# Editing a minibinder against a clostridial OmpR/PhoB-type domain-containing protein

The target is an OmpR/PhoB-type domain-containing protein from Clostridia.

Target sequence: MIEEVKLVIGMAVLQYGNLRIDPNQRRVYVNEQVVELTTMEFNILYYLALHPGWTFTREQLYRYAMPDDFASGLESVTSRIYKIRKKLNINAIQTVHGYGYRFEK

Starting binder sequence: MSKKELEEILKDIEKIQEMLKKREGNKEAIELQLKVIKKIEKVFKDIPEVQNFLRTFRKPLKLAKEEGVPIFLEGYRKVVEVFKKLIELKLRKQ

The two are predicted to dock like this:
């Protein structure tokens, strides 16, 4: 049962070229190498990647990324996007000036 | 959970798949997915891997509903296929 369950839930992995996003393990791979993201960085990337081509405002991304323990997060969405881009070193997230961010497949 | 109850969950899942394919009823499709998630949580209450999977997907759905964000996308179709295969697996094992 458990091995079959793991295979089934593994079907939810998102693959965009050399970027692989595993929501079950909350891991991100670029060229099959693990990229270490914080919880909030993963949440932002995953939410964007679930909706390719859709522009989200900073406020929308903030609400999604915010953990229940609000006191731990002093960092802005803009700063988190910068770190995601730098860690991935690929052009997956587009800035839409004056509006927000969107994921490019 | 009975075979009849599992088959009812499967019918709900197939309805979601039809809505996603036709790109119709975004809010209704989200609401039905959230209903199915609650049922699958009960079916697989003793399997943490399923619970973690469902938890990860629930929040994107709730926010998509609140914000009116379309879910007629490959990622959502993959997740709904997972729901189907989990229920099919449970039906096979009885």
């Amino acid at each position: 049962m458990i091995e079959e369950v793991k295979l089934v839930i593994g079907m939810a992995v998102l693959q965009y070229g050399n970027l692989r996003i595993d929501p079950n393990q909350r891991r991100v791979y670029v060229n099959e190498q693990v990229v270490e993201l914080t919880t909030m960085e993963f949440n932002i990337l995953y939410y964007l990647a679930l909706h390719p081509g859709w522009t989200f405002t900073r406020e929308q991304l903030y609400r999604y990324a915010m953990p229940d323990d609000f006191a731990s997060g002093l960092e802005s969405v803009t700063s988190r996007i910068y770190k995601i881009r730098k860690k991935l070193n690929i052009n997956a997230i587009q800035t839409v000036h004056g509006y927000g961010y969107r994921f490019e497949k | 959970m009975s075979k009849k109850e599992l088959e009812e969950i499967l019918k709900d899942i197939e309805k979601i798949q039809e809505m996603l394919k036709k790109r119709e009823g975004n809010k209704e499709a989200i609401e039905l997915q959230l209903k199915v998630i609650k049922k699958i949580e009960k079916v697989f209450k003793d399997i943490p891997e399923v619970q973690n999977f469902l938890r990860t997907f629930r929040k994107p759905l709730k926010l998509a509903k609140e914000e009116g964000v379309p879910i007629f996308l490959e990622g959502y179709r993959k997740v709904v296929e997972v729901f189907k295969k989990l229920i099919e697996l449970k039906l096979r094992k009885q």

Every structure and binding effect here is inferred by computation, not measured.

## 1. L to V at position 89

Binder L89, in helix 4, rests against target M1, E4 and V5. Compared with the starting design, the binder carrying V here shows a predicted loss of affinity, so the start remains the incumbent. V89 reaches only target E4, and binder V69 loses target W54 and F56. The cost may come from the shorter reach, the shifts elsewhere, or both.

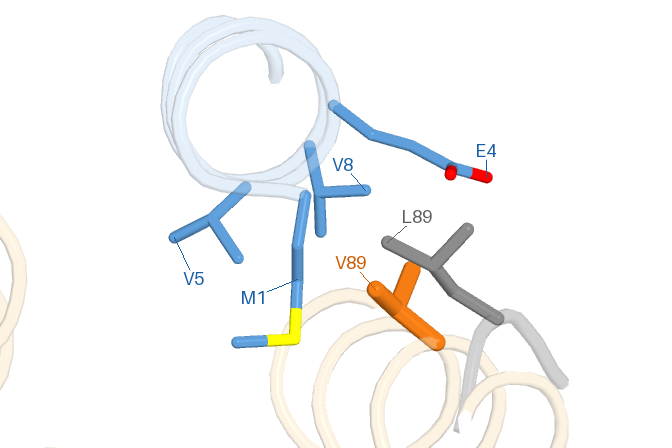
L to V at position 89, with the old side chain in gray, the new one in orange, and target M1, E4, V5 and V8 in blue. The close-ups each come from a single predicted structure, whose polar contacts are dashed; the description keeps to bonds found in a majority of the models.

## 2. L to A at position 63 and E to L at position 81

Binder L63, in helix 3, touches target Y64, while E81 in helix 4 only grazes target M11. Here's what the pair does: it raises predicted affinity, and this design becomes the incumbent. A63 still meets Y64, and L81 now sits against M11. A nonpolar partner for methionine is a plausible benefit, though this design cannot divide the credit between the edits.

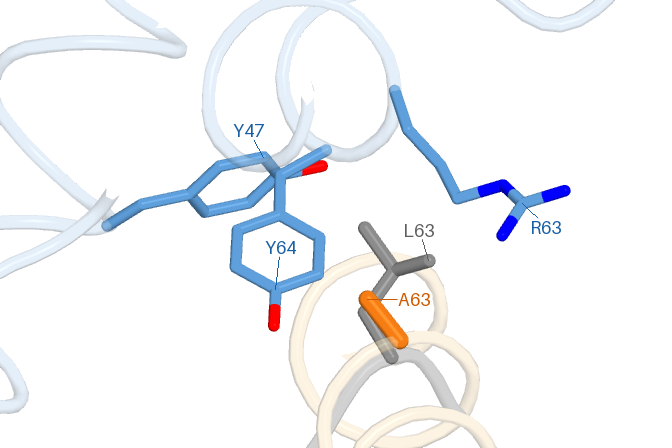
L to A at position 63, with target Y47, R63 and Y64.

## 3. K to H at position 59 and P to E at position 60

In helix 3, binder K59 hydrogen-bonds to the target's M66 backbone, touches its P67 and forms a salt bridge with its D68. Binder P60 lies against target Y47 and L50. Swapped into the incumbent, these edits impair modelled binding and are dropped.

H59 hydrogen-bonds to target D68 and the Y64 and M66 backbones, while E60 bonds to target H51 but leaves L50. The added bonds may not repay losing a salt bridge and placing a carboxylate among aromatic rings.

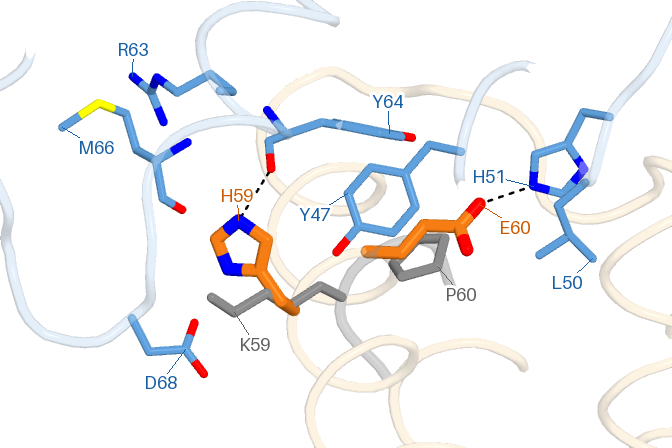
K to H at position 59 and P to E at position 60, with target Y47, L50, H51, Y64, M66 and D68.

## 4. P to Q at position 70

Binder P70, in the loop between helices 3 and 4, leans on target W54. The binder bearing Q is predicted to stick less well than the incumbent, so P stays. Q70 finds no lasting partner on the target. Proline rings stack well on tryptophan and stiffen loops, and either property could be missed.

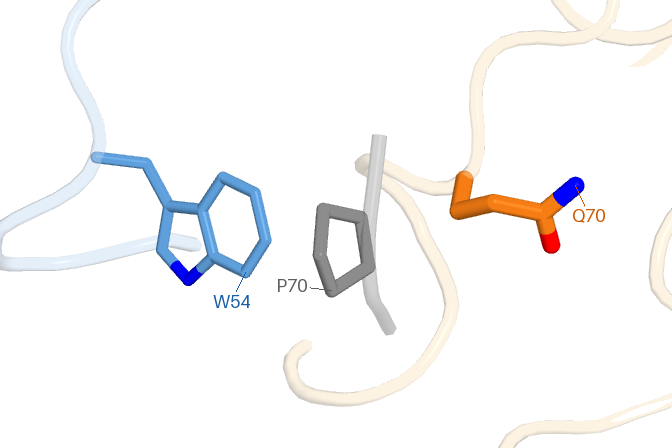
P to Q at position 70, with target W54.

## 5. P to W at position 60

Binder P60 contacts target Y47 and L50. The W variant, modelled in complex with the target, is seemingly a weaker binder and is set aside. W60 keeps both partners, adds target N43 and Y46, and hydrogen-bonds to the target's Y64 backbone. Binder L86, however, loses target I9, so the large ring may disturb the fit elsewhere.

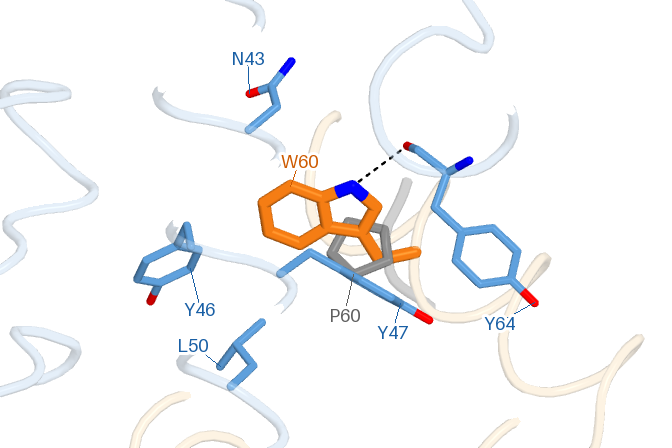
P to W at position 60, with target N43, Y46, Y47, L50 and Y64.

## 6. L to Q at position 81

Binder L81 sits against target M11. Relative to the incumbent, the binder carrying Q shows a loss of computed affinity, and L is retained. Q81 hardly meets M11, which suggests that leucine's nonpolar contact is useful, at least in this background.

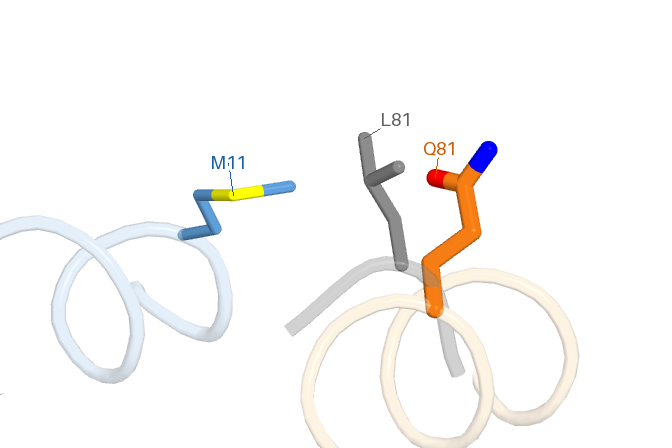
L to Q at position 81, with target M11.

## 7. E to R at position 67

Binder E67, in helix 3, forms a salt bridge with target R63. Here's what this edit does: it sharply lowers predicted affinity, so the incumbent stands. R67 still touches R63, but now two positive charges sit close together, and repulsion is the likely problem. Binder K59 also loses its hydrogen bond to the target's M66 backbone.

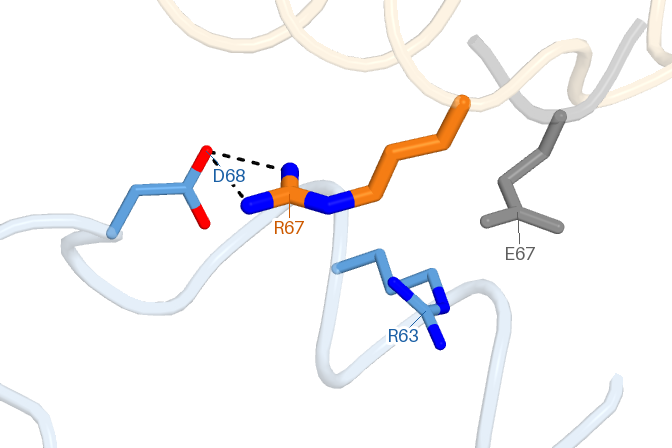
E to R at position 67, with the old binder overlaid on the new pose and target R63 and D68 shown.

## 8. I to W at position 47 and V to Y at position 69

Both binder residues lie in loops: I47 touches target V5, and V69 nestles against target H51, W54 and F56. Introduced into the incumbent, the edits are expected to impair binding, and neither is kept. W47 spreads over target M1, I2 and V5, but Y69 holds no stable contact. Losing the aromatic patch probably outweighs that extra coverage, although the edits are not tested separately.

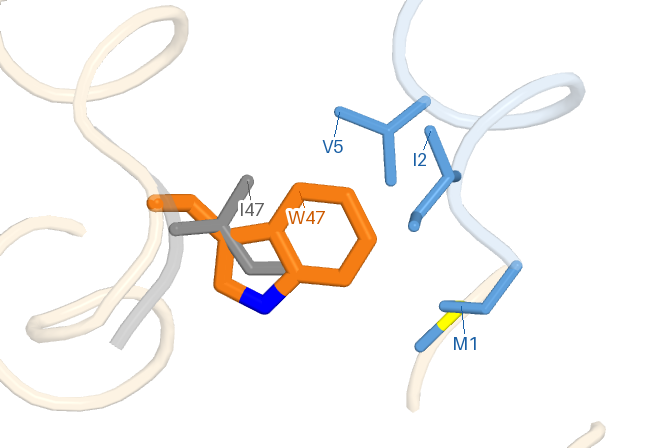
I to W at position 47, with target M1, I2 and V5.

## 9. T to N at position 56

Binder T56, in helix 3, rests on target P23 and Y46. The binder bearing N is predicted to stick better than the incumbent and replaces it. N56 stays against P23 and hydrogen-bonds to its backbone and to target R26, while binder V79 picks up target L50. The amide can both donate and accept hydrogen bonds, which probably suits these polar groups.

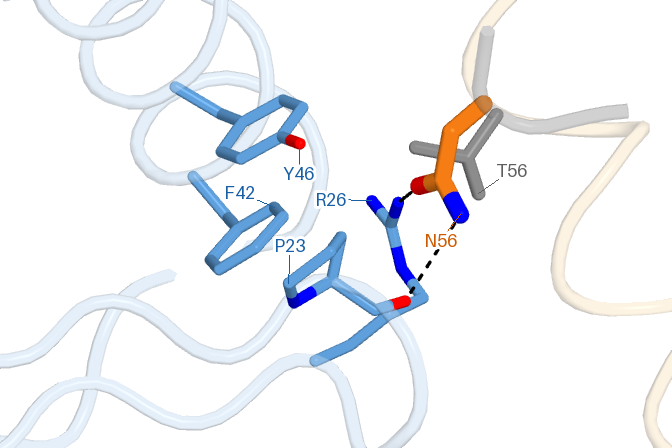
T to N at position 56, with target P23, R26, F42 and Y46.

## 10. A to S at position 64 and E to S at position 74

Binder A64 in helix 3 only brushes target Y64, and E74 in helix 4 only brushes target L50. Modelled with the target, the double variant seems no different as a binder, and the incumbent stays. S64 remains marginal, and S74 merely skims target L50, H51 and P52. Both positions appear too peripheral for these edits to matter.

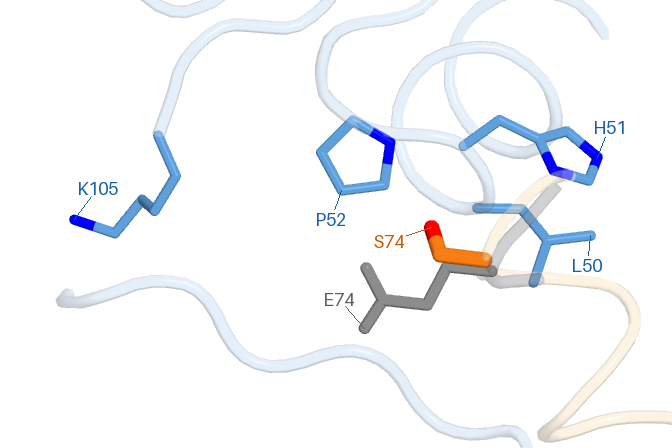
E to S at position 74, with target L50, H51, P52 and K105.

## 11. V to I at position 69

In the incumbent's model, binder V69 contacts target Y64. Against that design, the binder carrying I shows a predicted drop in affinity and is discarded. I69 touches target W54, F56 and Y64, while binder V79 loses target L50. Since the edited residue gains partners, the contacts offer no clear explanation.

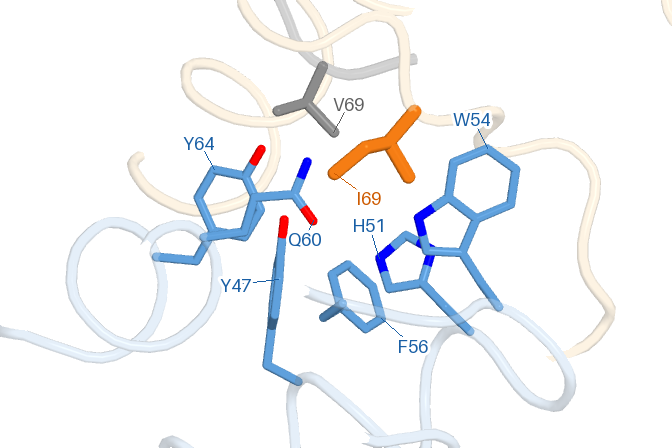
V to I at position 69, with target H51, W54, F56 and Y64.

## 12. E to L at position 67

Binder E67 lies against target R63 and pairs with its charge. Here's what L does: it leaves predicted affinity about unchanged, so E stays. L67 rests against target Q60 and R63. The salt bridge thus looks replaceable by nonpolar contact, which supports repulsion as the trouble in design 7.

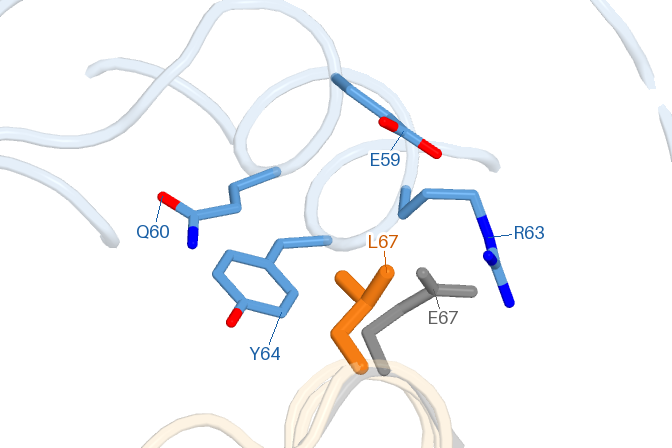
E to L at position 67, with target E59, Q60, R63 and Y64.

## 13. L to Y at position 86

Binder L86, in helix 4, fits against V8 and I9 on the target's first helix. Swapped into the incumbent, Y severely impairs modelled binding and is rejected. Y86 keeps the same partners, but binder V82 loses target I9 and binder L89 loses target M1. The bulky ring may keep its neighbours from settling onto the target helix.

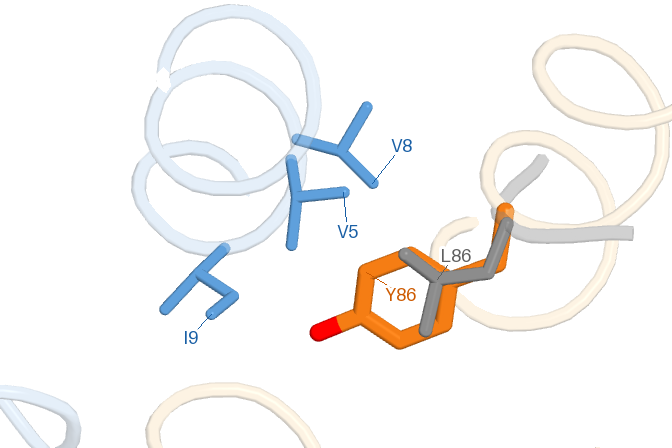
L to Y at position 86, with target V5, V8 and I9.

## 14. L to V at position 89, in a new background

Binder L89 still touches target M1, E4 and V5, now in a binder carrying N56, A63 and L81. With V, this binder is predicted to stick about as well as the incumbent, which stays. V89 holds M1 and E4, and binder L86 takes up V5. That coverage may explain the difference from design 1.

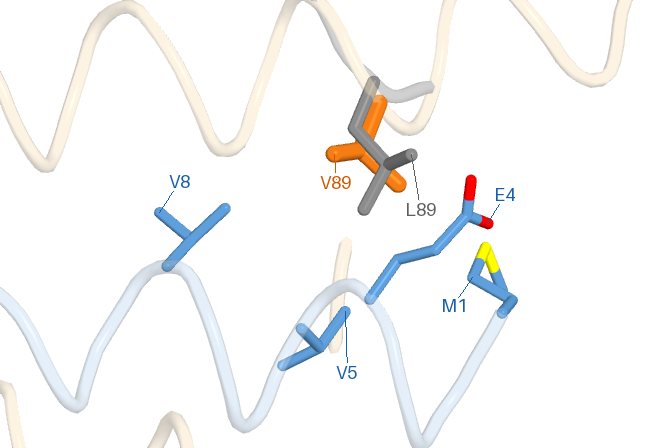
L to V at position 89, with target M1, E4, V5 and V8.

## 15. V to Y at position 79

Binder V79, in helix 4, touches target L50. In the modelled complex, the Y variant is seemingly a weaker binder, so V remains. Y79 keeps L50, reaches target A12 and hydrogen-bonds to target Y46, while binder F57 loses Y46. The larger ring may be displacing useful packing.

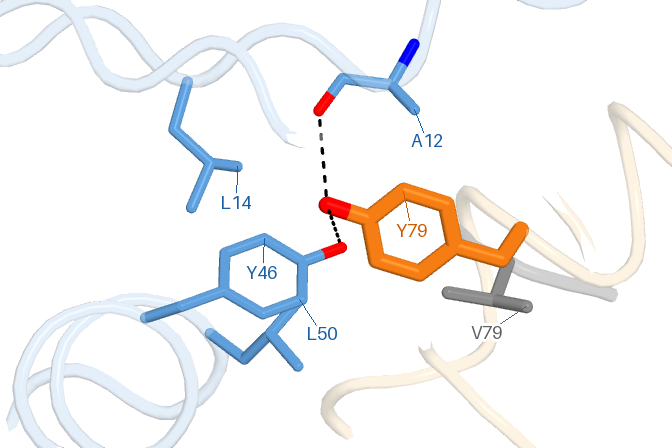
V to Y at position 79, with target A12, L14, Y46 and L50.

## 16. I to M at position 47 and L to W at position 86

Binder I47 contacts target V5, and binder L86 contacts target V8 and I9. Compared with the incumbent, the binder carrying both edits shows a large predicted loss of affinity and is dropped. M47 adds target I2, and W86 adds contact with V5 and a hydrogen bond to its backbone. Binder L89 again loses target M1. The resemblance to design 13 points to bulk at position 86, though M47 could contribute.

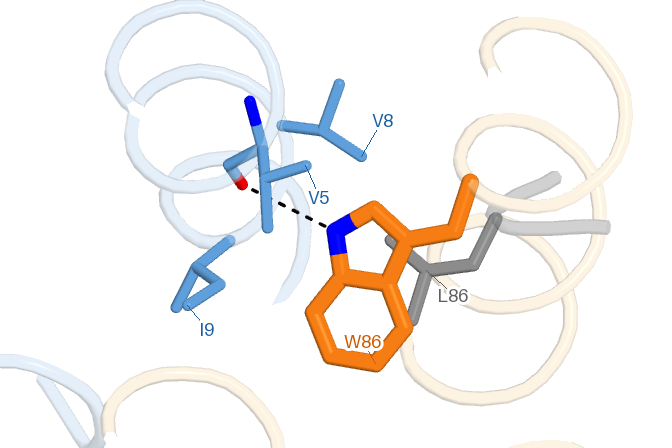
L to W at position 86, with target V5, V8 and I9.

## 17. L to T at position 73

Binder L73, in the loop before helix 4, lies against target H51 and W54. Here's what T does: it raises computed affinity, giving a new incumbent. T73 hydrogen-bonds to the target's L50 backbone and touches its P52. Elsewhere, binder K59 gains a bond to the target's Y64 backbone, while binder N56 loses its bond to target R26. A small hydroxyl side chain that can satisfy a backbone group probably suits this spot.

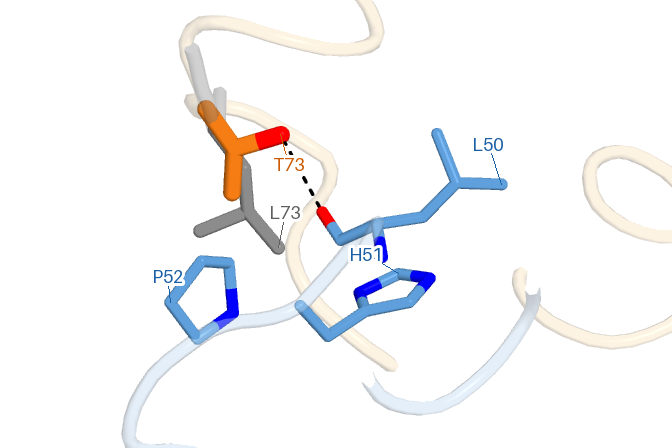
L to T at position 73, with the old binder overlaid on the new pose and target L50, H51 and P52 shown.

## 18. Y to F at position 76 and L to Y at position 89

Binder Y76, in helix 4, sits against target L50 and H51 and hydrogen-bonds to H51. Binder L89 now touches only target E4. Placed in the incumbent, the pair weakens predicted binding and is not carried forward. F76 keeps the packing but lacks the hydroxyl for the bond. Y89 covers target M1, E4 and V5, while binder L86 loses V5 and binder K93 loses M1. The missing bond, crowding by Y89, or both could be responsible.

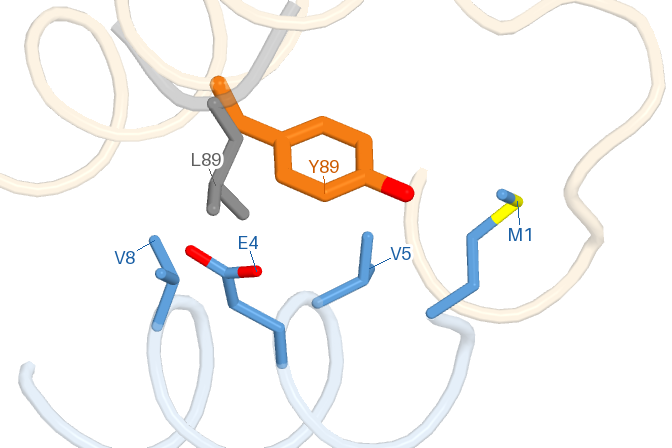
L to Y at position 89, with target M1, E4, V5 and V8.

## 19. T to S at position 73 and L to N at position 81

Binder T73 bonds to the target's L50 backbone and touches its P52, while binder L81 meets target M11. The binder bearing both edits is expected to stick about as well as the incumbent, which is retained. S73 loses P52 but keeps the hydrogen bond, suggesting that the hydroxyl matters most. N81 scarcely reaches M11, and the contacts do not explain why that is tolerated here but not in design 6.

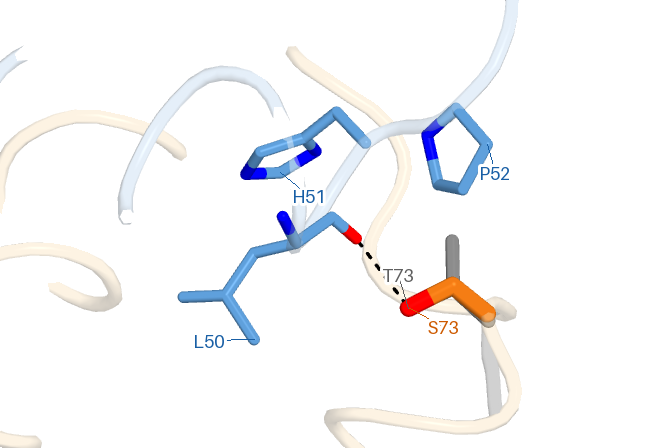
T to S at position 73, with target L50, H51 and P52.

## The final design

Design 17 is the best overall and is predicted to bind far better than the start. It carries T to N at position 56, L to A at position 63, L to T at position 73 and E to L at position 81.

Final sequence: MSKKELEEILKDIEKIQEMLKKREGNKEAIELQLKVIKKIEKVFKDIPEVQNFLRNFRKPLKAAKEEGVPIFTEGYRKVVLVFKKLIELKLRKQ

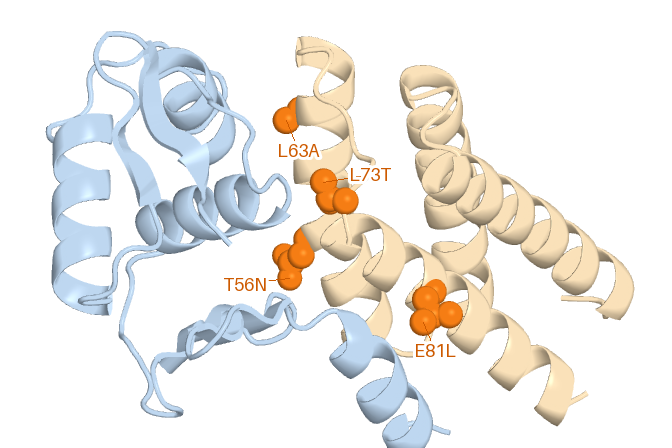
The whole final complex, with the target in pale blue, the binder in pale orange and the side chains that differ from the start as orange spheres.

## What this target wants from a binder

Along the target's first helix (V5, V8, I9, M11 and A12), the predictions favor a nonpolar face, supplied by binder I47, F53, L81, V82 and L86. Keep leucine at position 86, since both designs with an aromatic ring there lose heavily in predicted affinity. The preference for leucine at positions 81 and 89 depends more on context.

Around target Y47, L50, H51, W54, F56 and Y64, the models favor compact binder residues: P60, A63, V69 and P70. They also favor small polar side chains that reach the target's backbone, namely N at position 56 for target P23 and T or perhaps S at position 73 for target L50. Binder K59 and Y76 supply further hydrogen bonds, though neither is tested alone.

Facing target R63, binder position 67 accepts E or L, but positive charge is best avoided. So is added bulk at binder positions 60, 69 and 79, where a larger side chain can touch more of the target and still lower predicted affinity.